# Editing an antibody Fv against a LytTR family regulator

The target is a LytTR family transcriptional regulator from Bacteroidales.

Target sequence: MKELIFSNSGTELLKIRPEDIIYIEADGNYCCMHLRGGFKQQLWFNRQRFISIISSQLRDEKPTFIVVGRSYIINMAYIFRINPVQSEVVLFDSAAPAQTSLHASQEALNRLKKEILAINQTKDYE

Starting Fv, numbered sequentially along each chain: VH: EVQLVESGGGLVQPGGSLRLSCATSGYTFSKYEMHWMRQAPGKGLEWVAGISVSSEFTSYADSVKGRFTISVDKSKNTLYLQMNSLRAEDTAVYYCARLLRVKDYGGAGGFDVWGQGTLVTVSS VL: DIQMTQSPSSLSASVGDRVTITCRASQDILNNLNWYQQKPGKAPKLLIYYTDTLQSGVPSRFSGSGSGTDYTLTISSLQPEDFATYYCQQGDIMPLTFGAGTKVEIK

A model of the two together, with the target as the first chain:
Amino acid sequence: MKELIFSNSGTELLKIRPEDIIYIEADGNYCCMHLRGGFKQQLWFNRQRFISIISSQLRDEKPTFIVVGRSYIINMAYIFRINPVQSEVVLFDSAAPAQTSLHASQEALNRLKKEILAINQTKDYE
Amino acid sequence: EVQLVESGGGLVQPGGSLRLSCATSGYTFSKYEMHWMRQAPGKGLEWVAGISVSSEFTSYADSVKGRFTISVDKSKNTLYLQMNSLRAEDTAVYYCARLLRVKDYGGAGGFDVWGQGTLVTVSS
Amino acid sequence: DIQMTQSPSSLSASVGDRVTITCRASQDILNNLNWYQQKPGKAPKLLIYYTDTLQSGVPSRFSGSGSGTDYTLTISSLQPEDFATYYCQQGDIMPLTFGAGTKVEIK
């Protein structure tokens, strides 16, 4: 079981299991990490920094996280429903009472569907 | 034409307060991250504070944390910097600037538009 | 905090010279490095963002390069209007930080 370990700022170190991260919501130079159970953690860096962290620290055969549009990095384990026509992706966290609905472009969600199907085909060969 | 105009600078005694305003026009204010920078006379540029597009998140340089507050009034397209407990080392020209929107880089680019600056002098 | 070390602090060059200014970050900043020009009494002007992307309206004699911790601004043929101070700035991690500046004087 691997943990991500990284500095959030000059004085703060975060240690978090990938499975506890539901998604990352980016807002320019700011990111909000949404954790299992509905907890939120402010990140003091942009989305590209988070991508770099997961690339360097996770050596998964299958991607744990997937970039969706310009605003999100989503943990694939929590994706429940993808509806490009309605511009909606729904995440399900059994530790929380309500589903999370995220808005993303039809193009981004069509790309997400294609990537998930491709990963499942690779998984089938294993 | 995109314009940012700072106001509210002036002479203040140590321990005093000022509120800087940055009036914006020519673009959709609510879609851009906004920041304050400052430049002491004859010195380089220093980042002071920033506020996210959603206005949900704010950040501050350590030198001003707890004393300065960044905020926006989206109905007036105006950015503010409330400066309390001012010190001599806060003397500078204060600039507001917007962050360039570049979707390929997660919306984080350089500061593409700056105001003309407003001078704050903290002196006995 | 990420420290930005800019060199040289000043330089003097002739019109037509190739001028190179360097900026070193205290850690990898993932190419999130911006360059600004500032003339006396004026606000800074964005020249280049994200290492090498030229801002609209900036002459093509300006270029940027680099990666990791080391970044360079180049003026391929210095013009009289390029007399200014140049700043680098990292946009990767809060607090955002600037280099100390490079003053370019036309000889």

All structures and outcomes here are computed predictions, untested by experiment.

## Mutant 1: heavy-chain G106D

Against the starting design, heavy-chain G106D wins on predicted affinity. Gly106, in CDR-H3, only grazes target Gly28, whereas the aspartate forms salt bridges with target Arg47 and Arg70. Placing a carboxylate beside this basic patch probably explains the gain. This mutant becomes the parent.

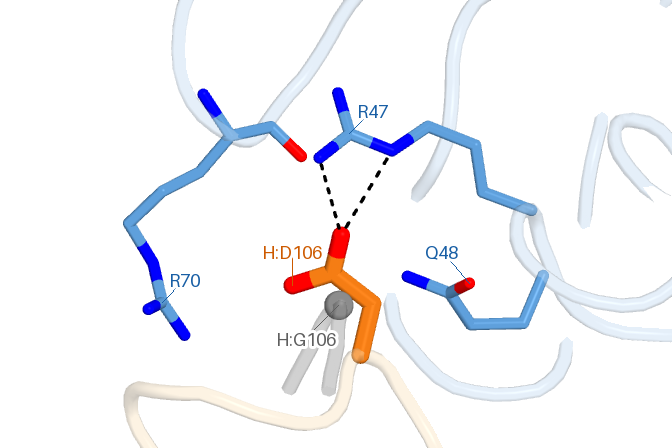
Heavy-chain G106D near target Arg47, Gln48 and Arg70, with the old side chain gray, the new one orange and target residues blue. Each close-up shows one of several predicted models, with close polar atoms joined by dashes; some don't hold up in repeat predictions, and the text doesn't count them.

## Mutant 2: heavy-chain S52P

Let's talk about heavy-chain S52P, which is predicted to hurt binding. In CDR-H2, Ser52 hydrogen-bonds to target Asp27 and rests against target Tyr30. Proline keeps the ring contact but has no hydroxyl to offer, and heavy-chain Ser54 also loses its bond to Asp27. Those polar losses are the likely cost, and the parent stays.

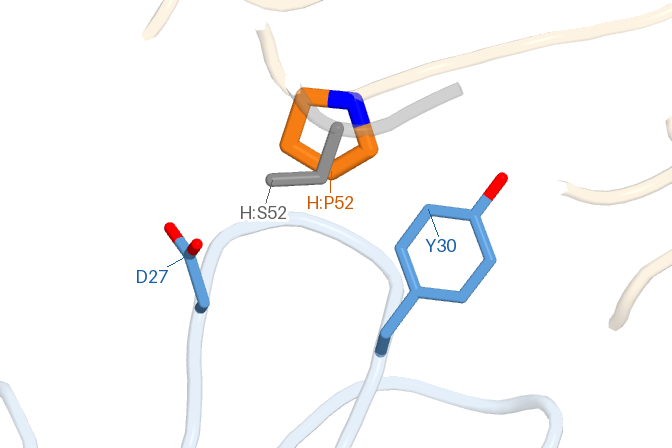
Heavy-chain S52P beside target Asp27 and Tyr30.

## Mutant 3: light-chain N32Y + G91T

Of the parent and the light-chain N32Y + G91T mutant, the better predicted binder is the mutant. Asn32 in CDR-L1 hardly reaches target Asn46, while the larger tyrosine lies against both Asn46 and Gln48 of the target. Position 91 in CDR-L3 only brushes target Asn29 and Asn46, before and after. The contacts point to the tyrosine, but the edits arrive together, so neither can take the credit. Both are carried forward.

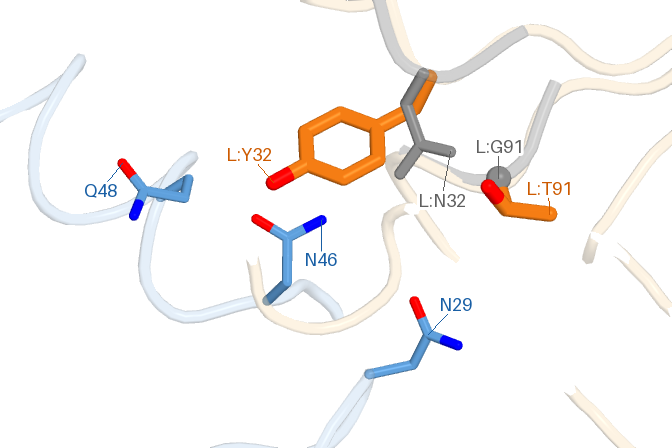
Light-chain N32Y + G91T with target Asn29, Asn46 and Gln48.

## Mutant 4: heavy-chain T58P + D106G

With heavy-chain T58P + D106G in place, the target is predicted to be engaged far worse than by the parent. Glycine at 106 gives up the salt bridge to target Arg47. Position 58 has little contact either way, but nearby heavy-chain Gly50 and Ile51 lose their backbone hydrogen bonds to target Tyr30. Both the missing charge and a disturbed CDR-H2 may contribute. Neither edit is kept.

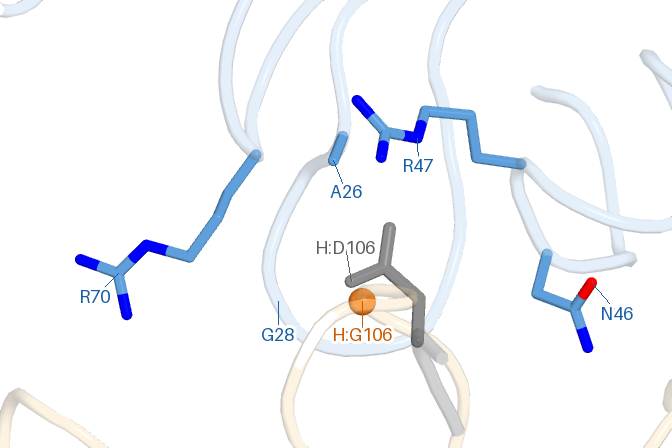
Heavy-chain D106G with target Gly28, Arg47 and Arg70.

## Mutant 5: heavy-chain G107R

Against the parent, heavy-chain G107R roughly ties on predicted affinity. Gly107 skims target Gly28 and Asn29; the arginine finds no lasting partner, and the pose shifts. Heavy-chain Glu33 lets go of target Asn29, while heavy-chain Glu56 and Arg101 gain salt bridges to target Lys40 and Asp27, respectively. Gains and losses seem to cancel, and the parent is retained.

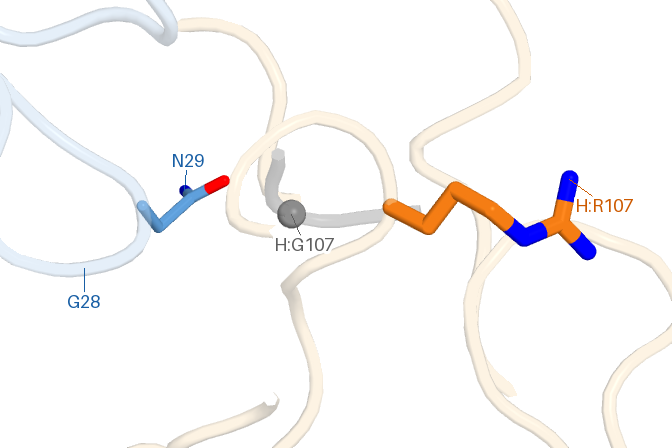
Heavy-chain G107R near target Gly28 and Asn29.

## Mutant 6: heavy-chain T58P + light-chain T91N

Consider heavy-chain T58P + light-chain T91N, a pair predicted to hurt binding badly. Light-chain position 91 remains marginal, and heavy-chain Pro58 makes no consistent contact. The damage looks indirect: heavy-chain Gly50 and Ile51 again lose their bonds to target Tyr30, and heavy-chain Ser54 releases target Asp27. Proline restricts the backbone and lacks an amide hydrogen, so it may distort CDR-H2, though it is not tested alone. The parent stands.

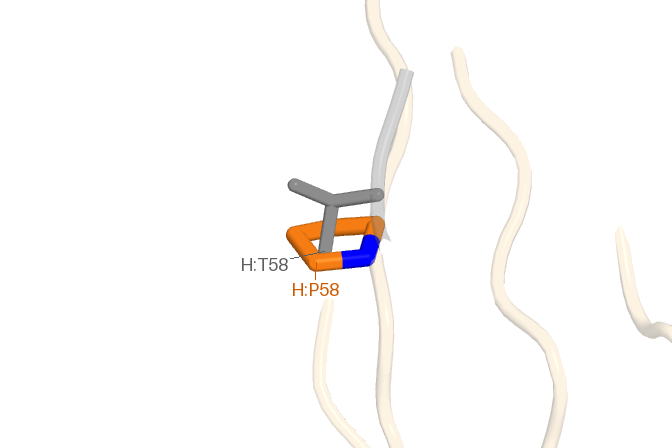
Heavy-chain T58P, with no target residue near enough to draw.

## Mutant 7: heavy-chain A108P

Between the parent and heavy-chain A108P, the better predicted binder is the parent. Ala108 in CDR-H3 has no stable contact with the target, whereas proline settles against target Asn29 and Asn46. The added contact does not explain the loss, and the edit is set aside.

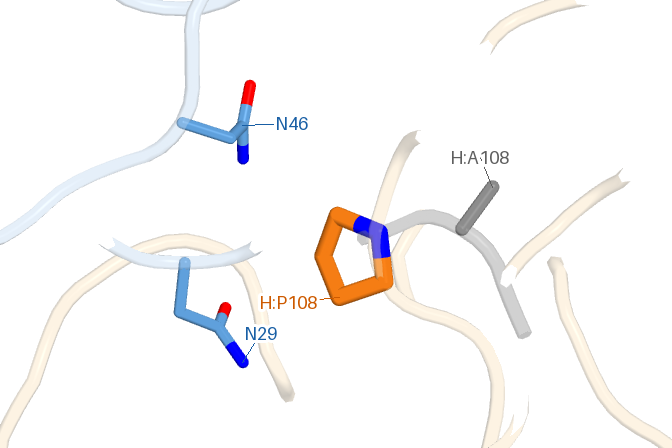
Heavy-chain A108P beside target Asn29 and Asn46.

## Mutant 8: heavy-chain K103R + light-chain Y32S

With heavy-chain K103R + light-chain Y32S in place, modelled binding is weaker than the parent's. Heavy-chain Lys103 hydrogen-bonds through its backbone to target Arg70, which the replacement only grazes. Light-chain Ser32 bonds to target Gln48 but lacks the ring that covers target Asn46 and Gln48. CDR-H2 also loses bonds to target Tyr30 and Asp27. Either edit could be responsible, and both are dropped.

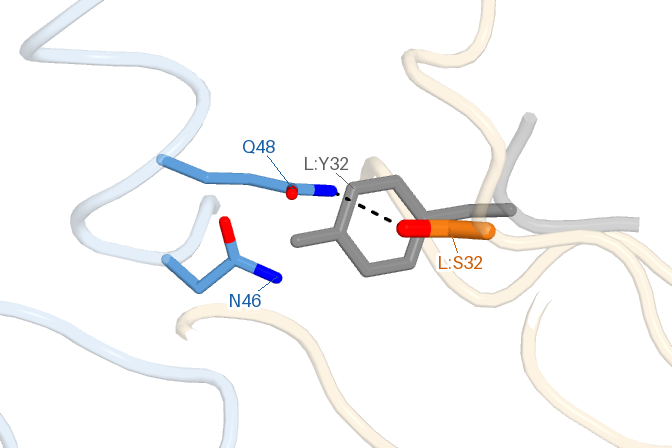
Light-chain Y32S with target Asn46 and Gln48.

## Mutant 9: heavy-chain D106N

Against the parent, heavy-chain D106N loses on predicted affinity. Asparagine still touches target Arg47, but it cannot form the aspartate's salt bridge. Because the side chains are nearly the same size, this is good evidence that the charge itself matters. Asp106 stays.

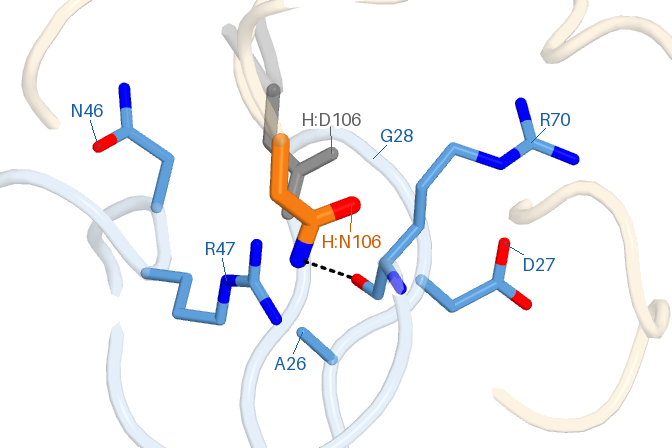
Heavy-chain D106N among target Gly28, Arg47 and Arg70.

## Mutant 10: heavy-chain E33S + D106G

Take heavy-chain E33S + D106G, which is expected to hurt binding severely. Glu33 in CDR-H1 hydrogen-bonds to both the backbone and side chain of target Asn29 and leans on target Tyr30. The shorter serine keeps only the side-chain bond. Heavy-chain Gly106 forfeits the bridge to target Arg47, the pose moves, and CDR-H2 loosens around Tyr30. The serine's share of the loss cannot be separated out. The parent is unchanged.

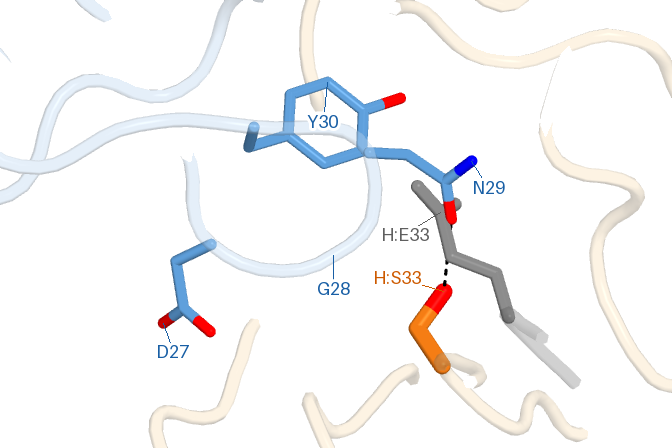
Heavy-chain E33S facing target Asp27, Gly28, Asn29 and Tyr30.

## Mutant 11: heavy-chain D106G + light-chain Y32N

Of the parent and heavy-chain D106G + light-chain Y32N, the parent is by far the better predicted binder. Both edits restore starting residues, removing the salt bridge to target Arg47 and the aromatic contact with target Asn46 and Gln48. Light-chain Asn32 now hydrogen-bonds to those amides, but heavy-chain bonds to target Asn29 and Tyr30 are lost. The new polar contacts apparently cannot compensate, and neither reversion is kept.

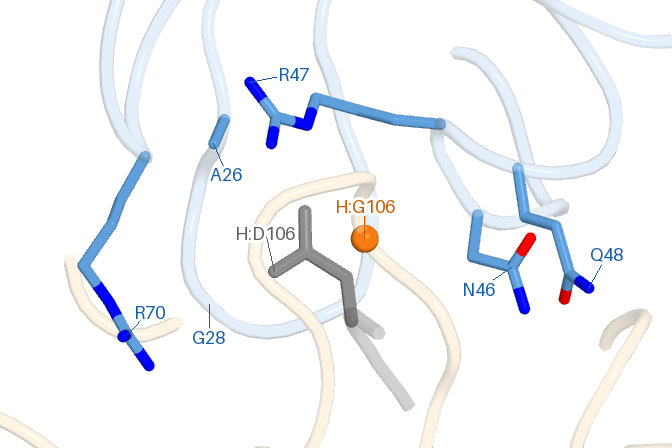
Heavy-chain D106G with target Asn46, Arg47, Gln48 and Arg70.

## Mutant 12: heavy-chain F57Q + L99K

With heavy-chain F57Q + L99K in place, the target is predicted to be held less well than by the parent. Phe57 in CDR-H2 spans target Tyr30 and Cys32, while glutamine keeps only Tyr30. Lysine at 99 in CDR-H3, like leucine, scarcely meets target Asn29. Lost hydrophobic contact or a poorly accommodated charge may outweigh a new salt bridge from heavy-chain Arg101 to target Asp27. The parent remains.

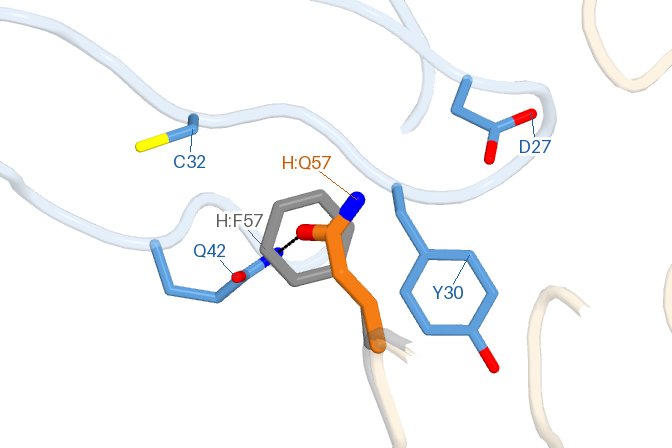
Heavy-chain F57Q near target Tyr30, Cys32 and Gln42.

## Mutant 13: heavy-chain L99Q + A108P

Against the parent, heavy-chain L99Q + A108P wins on predicted affinity. Gln99 turns leucine's glancing contact with target Asn29 into a hydrogen bond, and Pro108, unlike alanine, fits against target Gly28, Asn29 and Asn46. Heavy-chain Arg101 gains a salt bridge to target Asp27, although heavy-chain Glu33 now sits near that same negative charge. Heavy-chain Asp106 loses its bridge to target Arg47 and is paired with target Arg70.

Since A108P alone is predicted to weaken this same parent, Gln99 appears to make the difference. Whether it would help without the proline is unknown. Both edits enter the new parent.

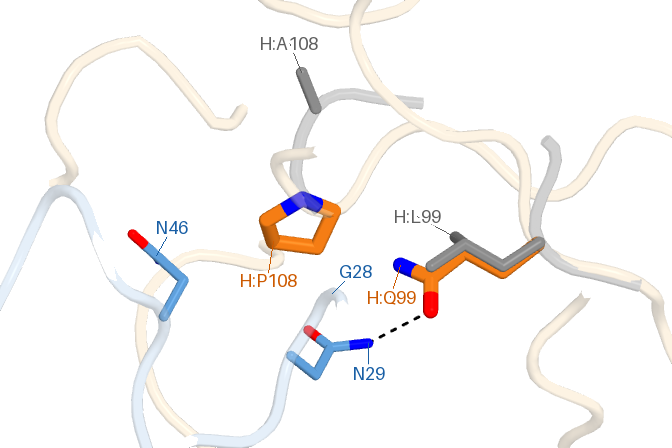
Heavy-chain L99Q + A108P with target Gly28, Asn29 and Asn46, the old binder superimposed on the new pose.

## Mutant 14: heavy-chain S59I + Y105H

Let's turn to heavy-chain S59I + Y105H, which is predicted to hurt binding. Isoleucine at 59 preserves contact with target Tyr30 and Trp44 but lacks serine's hydrogen bond to Tyr30. Histidine at 105 lies against target Gln48, as tyrosine does. Heavy-chain Ser52 and Pro108 also slip off target Tyr30 and Gly28, respectively. The missing serine hydroxyl is a plausible cause, though not an isolated one. Neither edit is adopted.

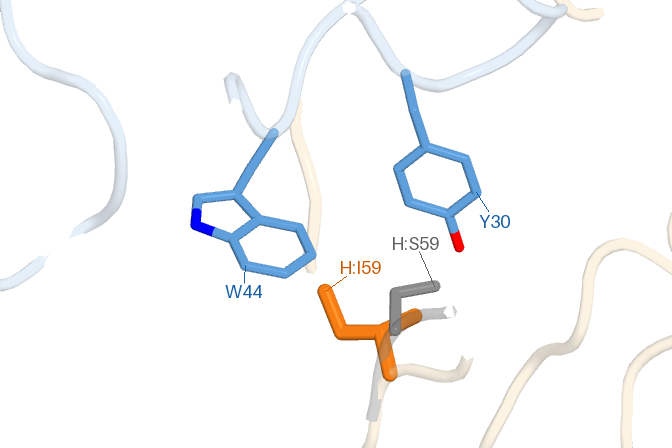
Heavy-chain S59I beside target Tyr30 and Trp44.

## Mutant 15: heavy-chain D106G + light-chain M94Y

Between the parent and heavy-chain D106G + light-chain M94Y, the parent is much the better predicted binder. In CDR-L3, Tyr94 keeps methionine's backbone bond to target Trp44 and adds a hydrogen bond to target Tyr30, but loses contact with target Asn29. Heavy-chain Gly106 abandons the salt bridge to target Arg70, and heavy-chain Arg101 parts from target Asp27. The loss matches the other D106G mutants, leaving the tyrosine's own effect unclear. The parent is kept.

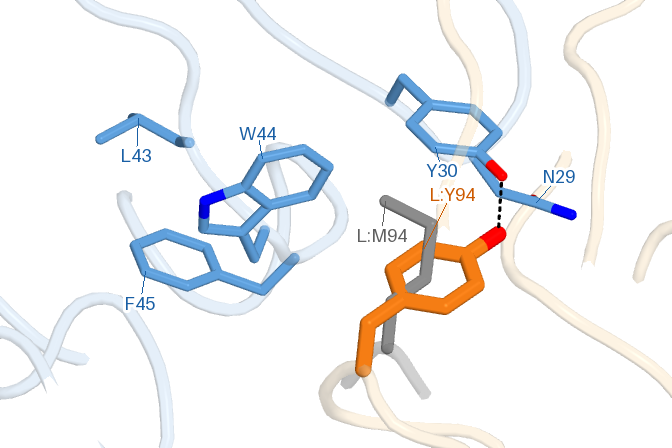
Light-chain M94Y with target Asn29, Tyr30 and Trp44.

## The best design and what the target favors

The best design is mutant 13, which carries heavy-chain L99Q + G106D + A108P and light-chain N32Y + G91T. It is predicted to bind far better than the start, with a confidently modelled interface.

Final sequence: VH: EVQLVESGGGLVQPGGSLRLSCATSGYTFSKYEMHWMRQAPGKGLEWVAGISVSSEFTSYADSVKGRFTISVDKSKNTLYLQMNSLRAEDTAVYYCARQLRVKDYDGPGGFDVWGQGTLVTVSS VL: DIQMTQSPSSLSASVGDRVTITCRASQDILNYLNWYQQKPGKAPKLLIYYTDTLQSGVPSRFSGSGSGTDYTLTISSLQPEDFATYYCQQTDIMPLTFGAGTKVEIK

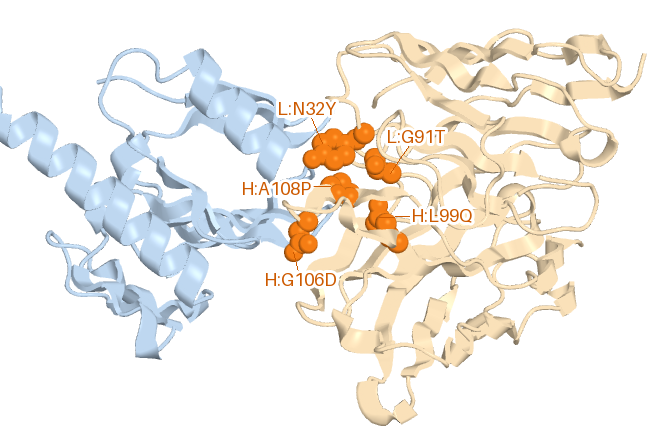
The whole final complex, with the target pale blue, the binder pale orange and side chains that differ from the start as orange spheres.

The predictions most clearly favor a negative charge at heavy-chain 106, within reach of target Arg47 or Arg70. Every mutant that removes this aspartate fares worse, even with asparagine in its place.

Around the target's Asp27 to Tyr30 stretch, they favor polar side chains that can reach their partners: heavy-chain Glu33 and Gln99 for Asn29, Arg101 for Asp27, and Ser59 for Tyr30. Heavy-chain Phe57 and light-chain Met94 add hydrophobic cover at target Tyr30, with Met94 also meeting target Trp44. The favored light chain sets an aromatic Tyr32 against target Asn46 and Gln48 and an acidic Asp92 against target Arg49. These preferences rest on contacts or paired edits, so they are less certain.

The predictions argue against proline at heavy-chain 52 and probably 58, and support it at heavy-chain 108 only alongside Gln99. They favor keeping CDR-H2 settled against target Tyr30 and the acid beside the target's arginines over adding contacts at their expense.